Target, a Mov34/MPN/PAD-1 family protein from Alkalibacillus: MDKSRLVLPERIVKDMVKLAKTELPNECCGVLSGTNLQVTTFWPLVNEAQSPLYYKVSLNEYLKVKDEISRKGEQLIATFHSHPKTRAIPSYTDRFNHPDQTILMLILSLKVTPPELKGYYIEDVHSYVPYPIVINSQ

Starting binder, a nanobody numbered sequentially along its chain: EVQLQASGGGLVQAGGSLRLSCAASRSLSDFQAFGWYRQAPGKQRELVASIFATGKTSYPDSVKGRFAISRDNAENTVYLQMNSLKPEDTAVYYCNTKLELNNSFWGQGTQVTVSS

Predicted complex (target, then binder):
Amino acid sequence: MDKSRLVLPERIVKDMVKLAKTELPNECCGVLSGTNLQVTTFWPLVNEAQSPLYYKVSLNEYLKVKDEISRKGEQLIATFHSHPKTRAIPSYTDRFNHPDQTILMLILSLKVTPPELKGYYIEDVHSYVPYPIVINSQ
Amino acid sequence: EVQLQASGGGLVQAGGSLRLSCAASRSLSDFQAFGWYRQAPGKQRELVASIFATGKTSYPDSVKGRFAISRDNAENTVYLQMNSLKPEDTAVYYCNTKLELNNSFWGQGTQVTVSS
Repeated sequence: MDKSRLVLPERIVKDMVKLAKTELPNECCGVLSGTNLQVTTFWPLVNEAQSPLYYKVSLNEYLKVKDEISRKGEQLIATFHSHPKTRAIPSYTDRFNHPDQTILMLILSLKVTPPELKGYYIEDVHSYVPYPIVINSQ
Repeated sequence: EVQLQASGGGLVQAGGSLRLSCAASRSLSDFQAFGWYRQAPGKQRELVASIFATGKTSYPDSVKGRFAISRDNAENTVYLQMNSLKPEDTAVYYCNTKLELNNSFWGQGTQVTVSS
């Protein structure tokens, strides 16, 4: 619904942009956790693909992060990855590999200046909807 | 790395049934979704059944009511029960498992052939 919004601290947006720029020309990735669509923690992950066109994360490293999120009393809210050369639009591959409808997808594009951050609800491989993001001063 | 072994295919007459199995090399609880896909010669691979970590299942209209996906966490195995088979169901069937951040893995195919 248009009234539901992801709340994202400015400090986390800055960390995401810094990671994305540091990892150029490759995509970077990670996950976001918190409660009630309030993001409190950014978990950067290593892109083992080392590619500007897609990303791959170690299964065991990601499962460790999921365990840490749970131990922290938080929930996984969103995945995050960057598009160094394309707009912040989920590709077919992005949608195909996003099976959990309870988790949002955030994409940061470095194609434009300033960087473009977009959120999406992925319904299935054929259907996705923009999801509003509110950045607060935290 | 995850290995998926699909089995249970074969030749069956129209109207018959088959049960496919997909054995995983690690706990099914590590993943968010499992699926069965099929590909006939010259056609694109298509999804025929999904089961999610929540237990929710999904099927395209072409197989709804005839196919049933299930899982057995103790056996690390996902099943596809195929009933009322038609010649149009003839294809190589593949199992797949998914987790976020492009953690997607495919099994080897198993051939299903439905004779009229």

The site combines helical target residues (L59, Y62, L63, K66, F96, N97), strand residues (V31, T79) and loops containing Y55, V57, P99, D100 and I103. The binder's CDR3 lies across it, with L101 among target V31, Y55, V57, Y62 and T79, while CDR1 reaches target L59, L63 and D100. All structures and outcomes here are computed from modelled interfaces, and none is measured. Each round makes replacements in the running best, initially the starting binder.

## Round 1: positions 32, 98 and 104

Carrying Q32->R, K98->P and S104->T, the binder is predicted to attach far less firmly. Beforehand, Q32 in CDR1 rests on target D100, while in CDR3 K98 lies against target F96 and P99, and S104 grazes target F96 and N97. The variant cannot be placed reliably. Proline may distort the loop, but the three effects cannot be separated.

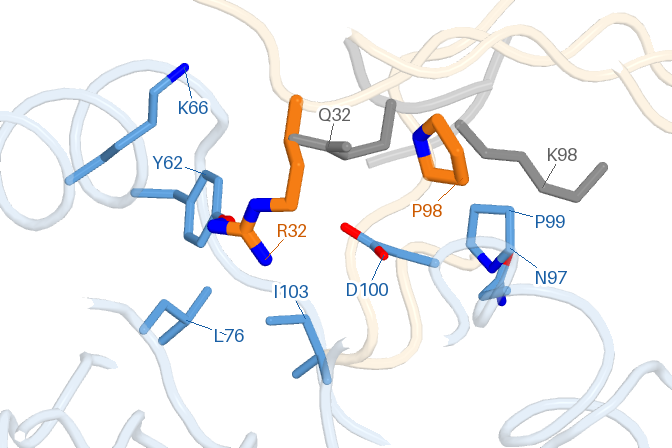
Q32->R and K98->P near target Y62, N97, P99 and D100, with old side chains gray, new ones orange and target residues blue. Dashes in these pictures mark polar contacts in a single prediction; the description keeps to bonds found in a majority of the models.

## Round 2: position 33

Next to the running best, the A33->L variant is predicted to bind better. In CDR1, alanine only brushes target P99, whereas leucine packs against its nonpolar ring, which probably explains the gain. The hydrogen bond to target N97 also passes from binder N102 to S104. This variant becomes the running best.

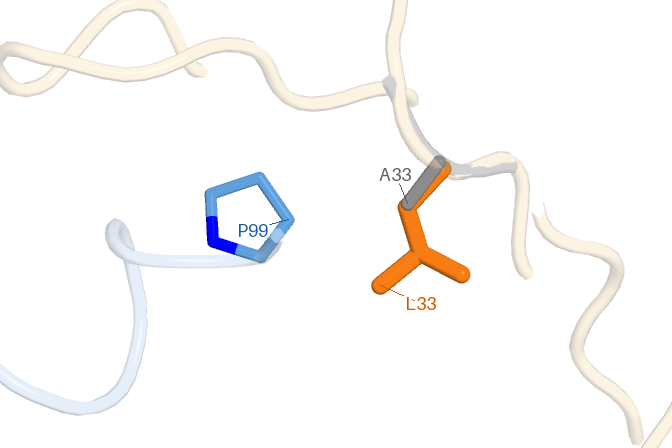
A33->L beside target P99.

## Round 3: position 103

The predicted effect of N103->A on affinity is strongly detrimental. In the running best, this CDR3 asparagine hydrogen-bonds to the backbone of target V57. With alanine, no dependable pose emerges. A methyl group offers neither a hydrogen bond nor much packing surface, so it may leave this spot with too little to hold it.

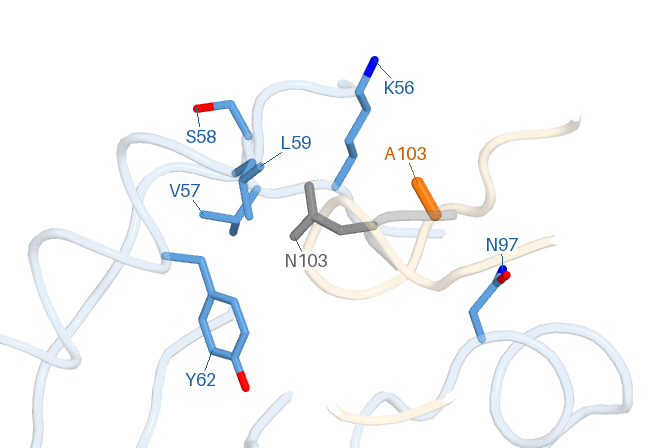
N103->A near target V57, L59 and Y62.

## Round 4: position 98

With K98->Y, the binder is expected to hold less firmly. Lysine lies along target F96 and P99; tyrosine keeps P99 but trades F96 for N97. Binder F52 and L101 gain packing, but binder Q32 leaves target P99, E100 leaves target I103, and S104 loses its bond to target N97. The rigid ring seems to disturb neighbours that the flexible lysine accommodates.

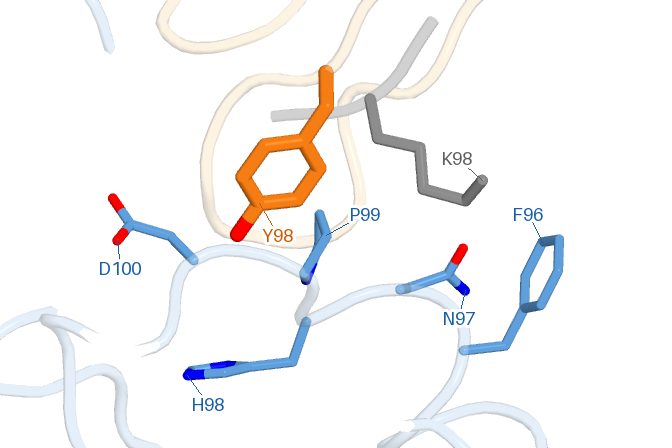
K98->Y near target F96, N97 and P99.

## Round 5: positions 26 and 32

Against the running best, the variant with R26->F and Q32->I is modelled to bind far worse. In CDR1, R26 rests on target L59 and hydrogen-bonds to target N60, while Q32 covers target P99 and D100. Both new side chains are nonpolar, and the variant finds no convincing pose. Either could be responsible.

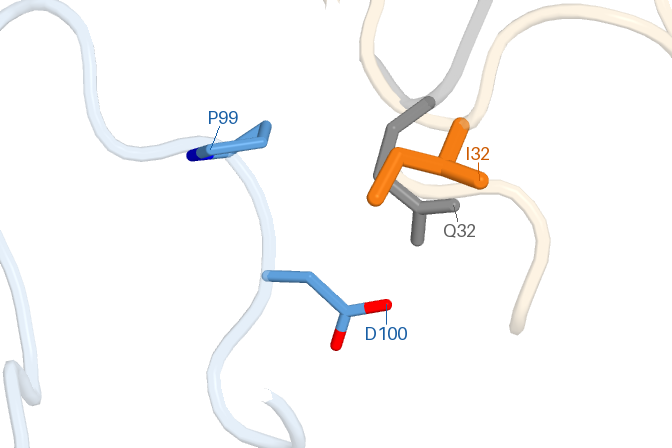
Q32->I beside target P99 and D100.

## Round 6: position 105

The computed effect of F105->I on affinity is severely detrimental. This CDR3 phenylalanine only skims target K56 and L59, yet with isoleucine the binder cannot be positioned reliably. Such light contacts do not explain the loss. Perhaps the aromatic ring supports the shape of the loop itself.

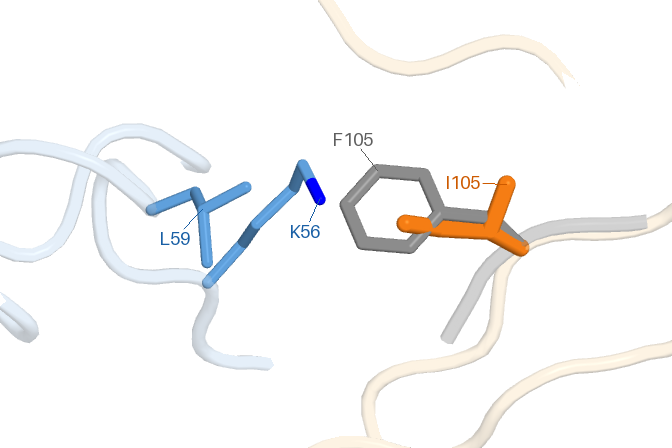
F105->I near target K56 and L59, with the variant laid onto the earlier design's pose.

## Round 7: positions 26, 30 and 100

Carrying R26->K, D30->W and E100->I, the binder is predicted to attach less firmly. The new CDR1 residues make no lasting contact, giving up target L59, N60 and L63. In CDR3, isoleucine loses glutamate's hydrogen bond to target Y62, but keeps its packing and adds target P99. Despite gains elsewhere, binder F31 and W106 also lose their packing, and S104 its hydrogen bond. The loosened CDR1 is a plausible cause, though it is not isolated.

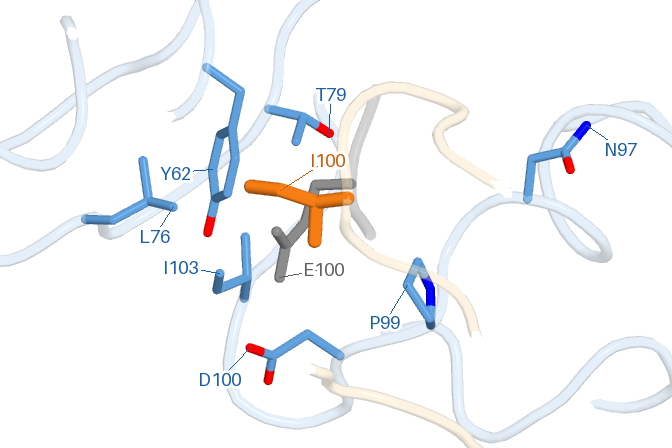
E100->I among target Y62, T79, P99 and I103.

## Round 8: position 52

Next to the running best, the F52->Y variant is predicted to bind about equally well. Either ring at this CDR2 position hardly reaches target P99, and the added hydroxyl finds no target partner. Binder E100 gains contacts along the target's H98 to D100 stretch while S104 loses its bond to target N97, shifts that may cancel. The running best stands.

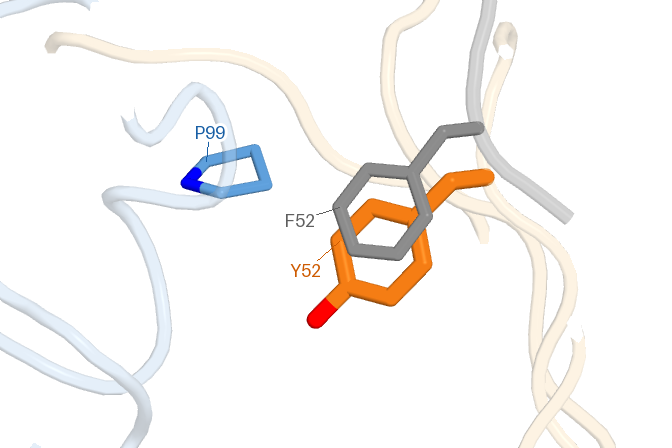
F52->Y beside target P99.

## Round 9: positions 52, 99 and 105

The expected effect of F52->P, L99->R and F105->P on affinity is heavily detrimental. Beforehand, binder L99 presses against target Y62, and the two phenylalanines make only glancing contact. The variant has no credible pose. The prolines could strain the backbone, and arginine puts a charge where a nonpolar group sat, but no single cause can be assigned.

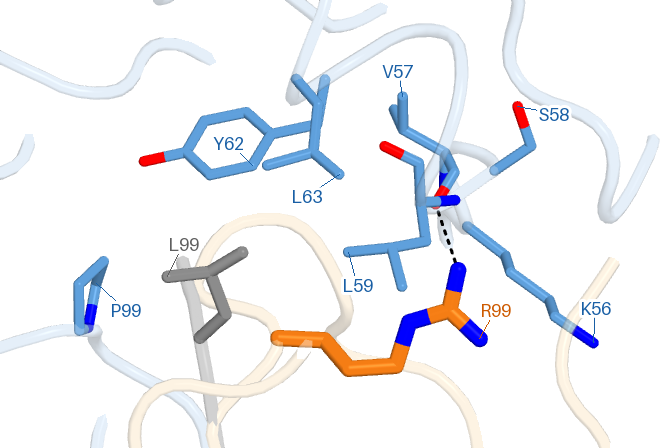
L99->R near target V57, L59, Y62 and L63.

## Round 10: position 32

With Q32->N, the binder is predicted to attach about as firmly as before. Glutamine packs against target P99 and D100, while the shorter asparagine keeps P99 and hydrogen-bonds to D100. Either amide appears to suit this partly polar spot, and the new bond brings no clear advantage. Q32 stays.

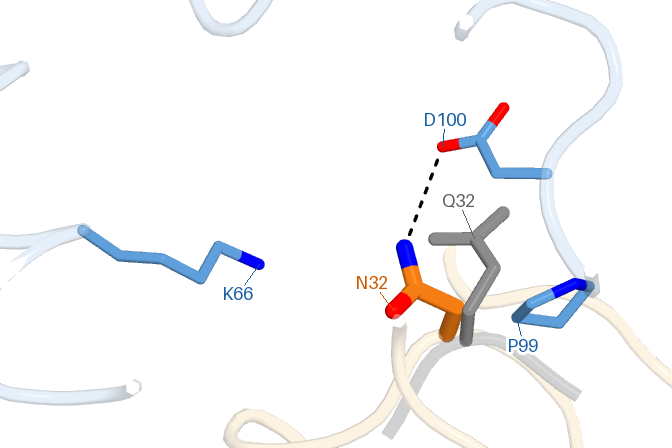
Q32->N near target K66, P99 and D100.

## Round 11: positions 104 and 105

Compared with the running best, the variant with S104->T and F105->V is computed to bind far worse. Binder S104 had bonded to target N97, and F105 had brushed target K56 and L59; now no trustworthy pose appears. Both new residues branch at the beta carbon, which may hinder the loop. Round 6 makes the loss of F105 a suspect, without clearing threonine.

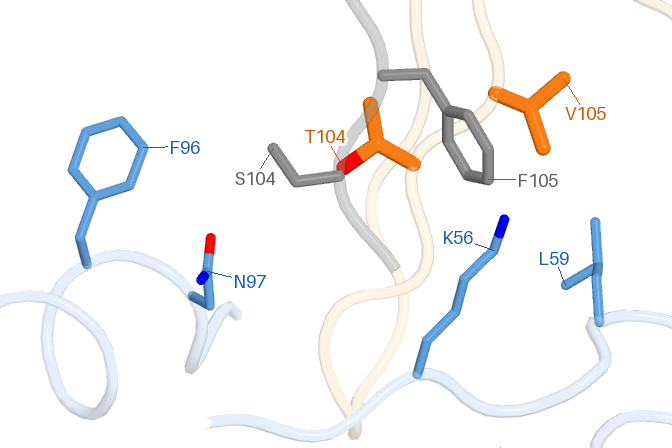
S104->T and F105->V near target K56, L59, F96 and N97.

## Round 12: positions 32, 52 and 104

From Q32->N, F52->Y and S104->N together, little effect on affinity is expected. Binder N32 again bonds to target D100, and Y52 again scarcely meets target P99. Asparagine at 104 preserves serine's hydrogen bond to target N97, which binder N102 now also engages. These exchanges largely conserve the chemistry, and the running best is unchanged.

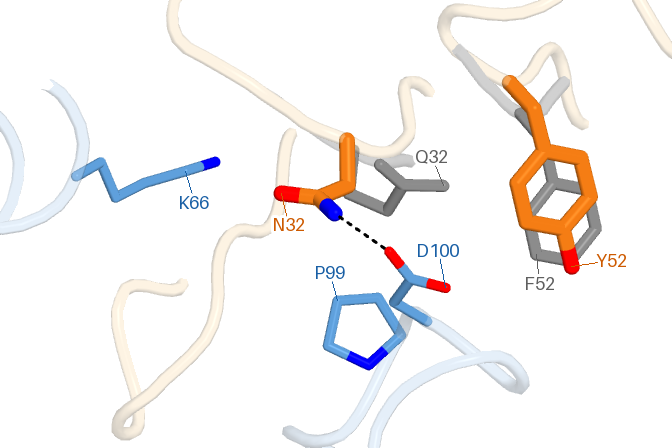
Q32->N and F52->Y near target K66, P99 and D100.

## Round 13: positions 26 and 33

Carrying R26->D and L33->I, the binder is predicted to attach much less firmly. Aspartate shortens and reverses the charge of the side chain that reached target L59 and N60. Isoleucine moves the branch point of the one lying on target P99. With no reliable pose and both changed together, the cause remains open.

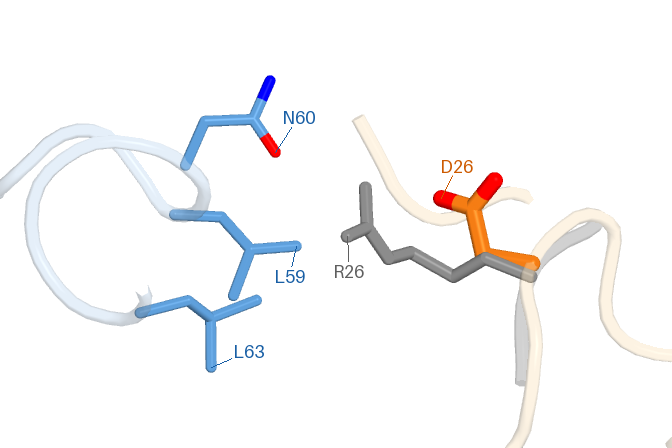
R26->D near target L59, N60 and L63, with the variant laid onto the earlier design's pose.

## Round 14: positions 99 and 103

Next to the running best, the variant with L99->A and N103->L is predicted to bind better. Alanine gives up leucine's packing on target Y62. Leucine at 103 exchanges the backbone hydrogen bond to target V57 for packing against V57, L59 and Y62. Binder K98 gains target N97, while N102 loses its bond to target Y55.

Shrinking one side chain may make room for the other, though neither is tested alone. Read with round 3, this suggests that nonpolar bulk can substitute for the hydrogen bond at 103. Both replacements enter the running best.

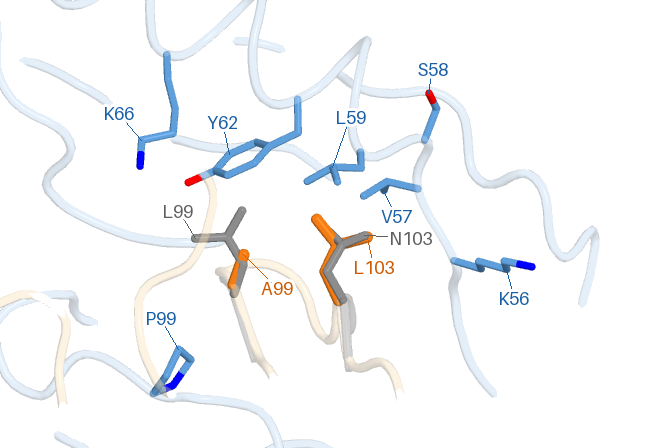
N103->L and L99->A near target V57, L59, Y62 and P99.

## Round 15: positions 52, 100 and 104

The predicted effect of F52->R, E100->L and S104->N on affinity is beneficial. Where phenylalanine made little contact, arginine hydrogen-bonds to the backbone of target P99 and E123 and lies against target Q101. Leucine gives up glutamate's bond to target Y62 and salt bridge with target K66, but packs on target Y62, T79, D100 and I103. It also removes a negative charge near target D100. Binder N104 keeps the bond to target N97.

Among other shifts, binder Q32 now bonds to target Y62 and A99 packs against it, while R26 loses target N60. Arginine's reach and relief of charge repulsion are both plausible contributors, but neither is isolated. All three replacements are carried forward.

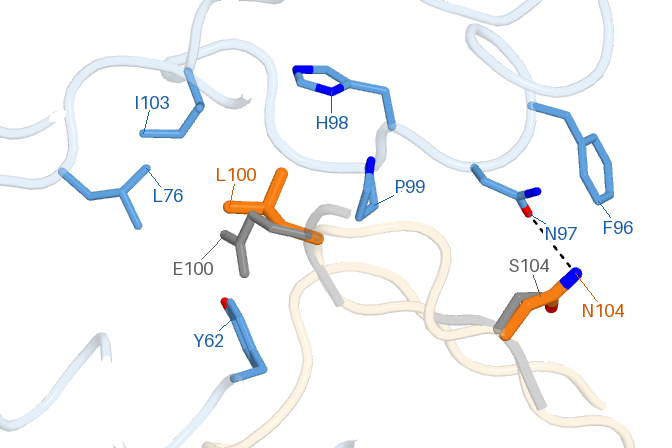
E100->L and S104->N near target Y62, N97, P99 and I103.

## Round 16: position 30

With D30->L, the binder is expected to hold about as firmly. Both side chains rest on target L63, so the closer nonpolar match apparently adds little. Binder L101 gains target L45 while R26 leaves target L59. D30 is retained.

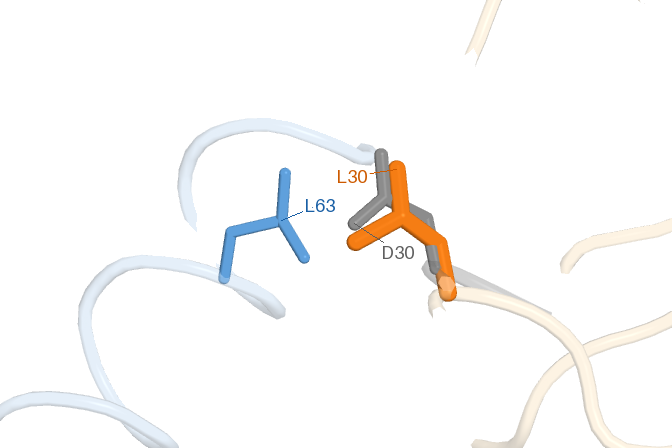
D30->L beside target L63.

## Round 17: position 103

Against the running best, the L103->M variant is predicted to bind worse. Methionine packs on target L59 and Y62, as leucine does. However, binder Q32 and A99 lose their contacts with target Y62, and R52 loses its bond to target E123. Leucine's compact, branched shape may seat the surrounding interface better, and it stays.

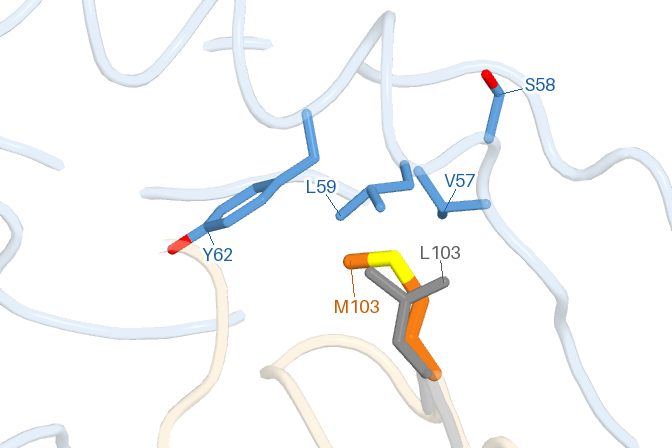
L103->M near target V57, L59 and Y62.

## What the predictions favor

The best design overall comes from round 15 and carries A33->L, F52->R, L99->A, E100->L, N103->L and S104->N. It is predicted to bind far better than the start, with moderate confidence in the modelled interface.

Final binder: EVQLQASGGGLVQAGGSLRLSCAASRSLSDFQLFGWYRQAPGKQRELVASIRATGKTSYPDSVKGRFAISRDNAENTVYLQMNSLKPEDTAVYYCNTKALLNLNFWGQGTQVTVSS

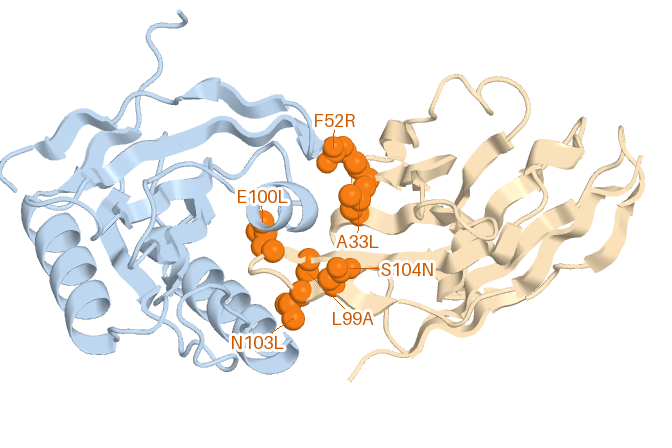
The final complex, with the target pale blue, the binder pale orange and side chains that differ from the start as orange spheres.

The predictions favor a nonpolar CDR3 core around target Y62: leucines at binder 100, 101 and 103, with a small alanine at 99. Leucine at binder 33 and lysine at 98 cover target P99, while framework Y37 and W106 meet target F96. Around this core, they favor polar side chains: an amide at binder 32, arginine at 52 reaching the target backbone, and asparagines at 102 and 104 bonding to target Y55 and N97. Binder position 30 accepts aspartate or leucine.

The predictions argue against tyrosine at binder 98, alanine or methionine at 103, and replacing F105, however light its contact. Prolines in the binding loops, threonine at 104 and replacements of R26 also accompany weaker predicted binding, though only ever in combination with other changes.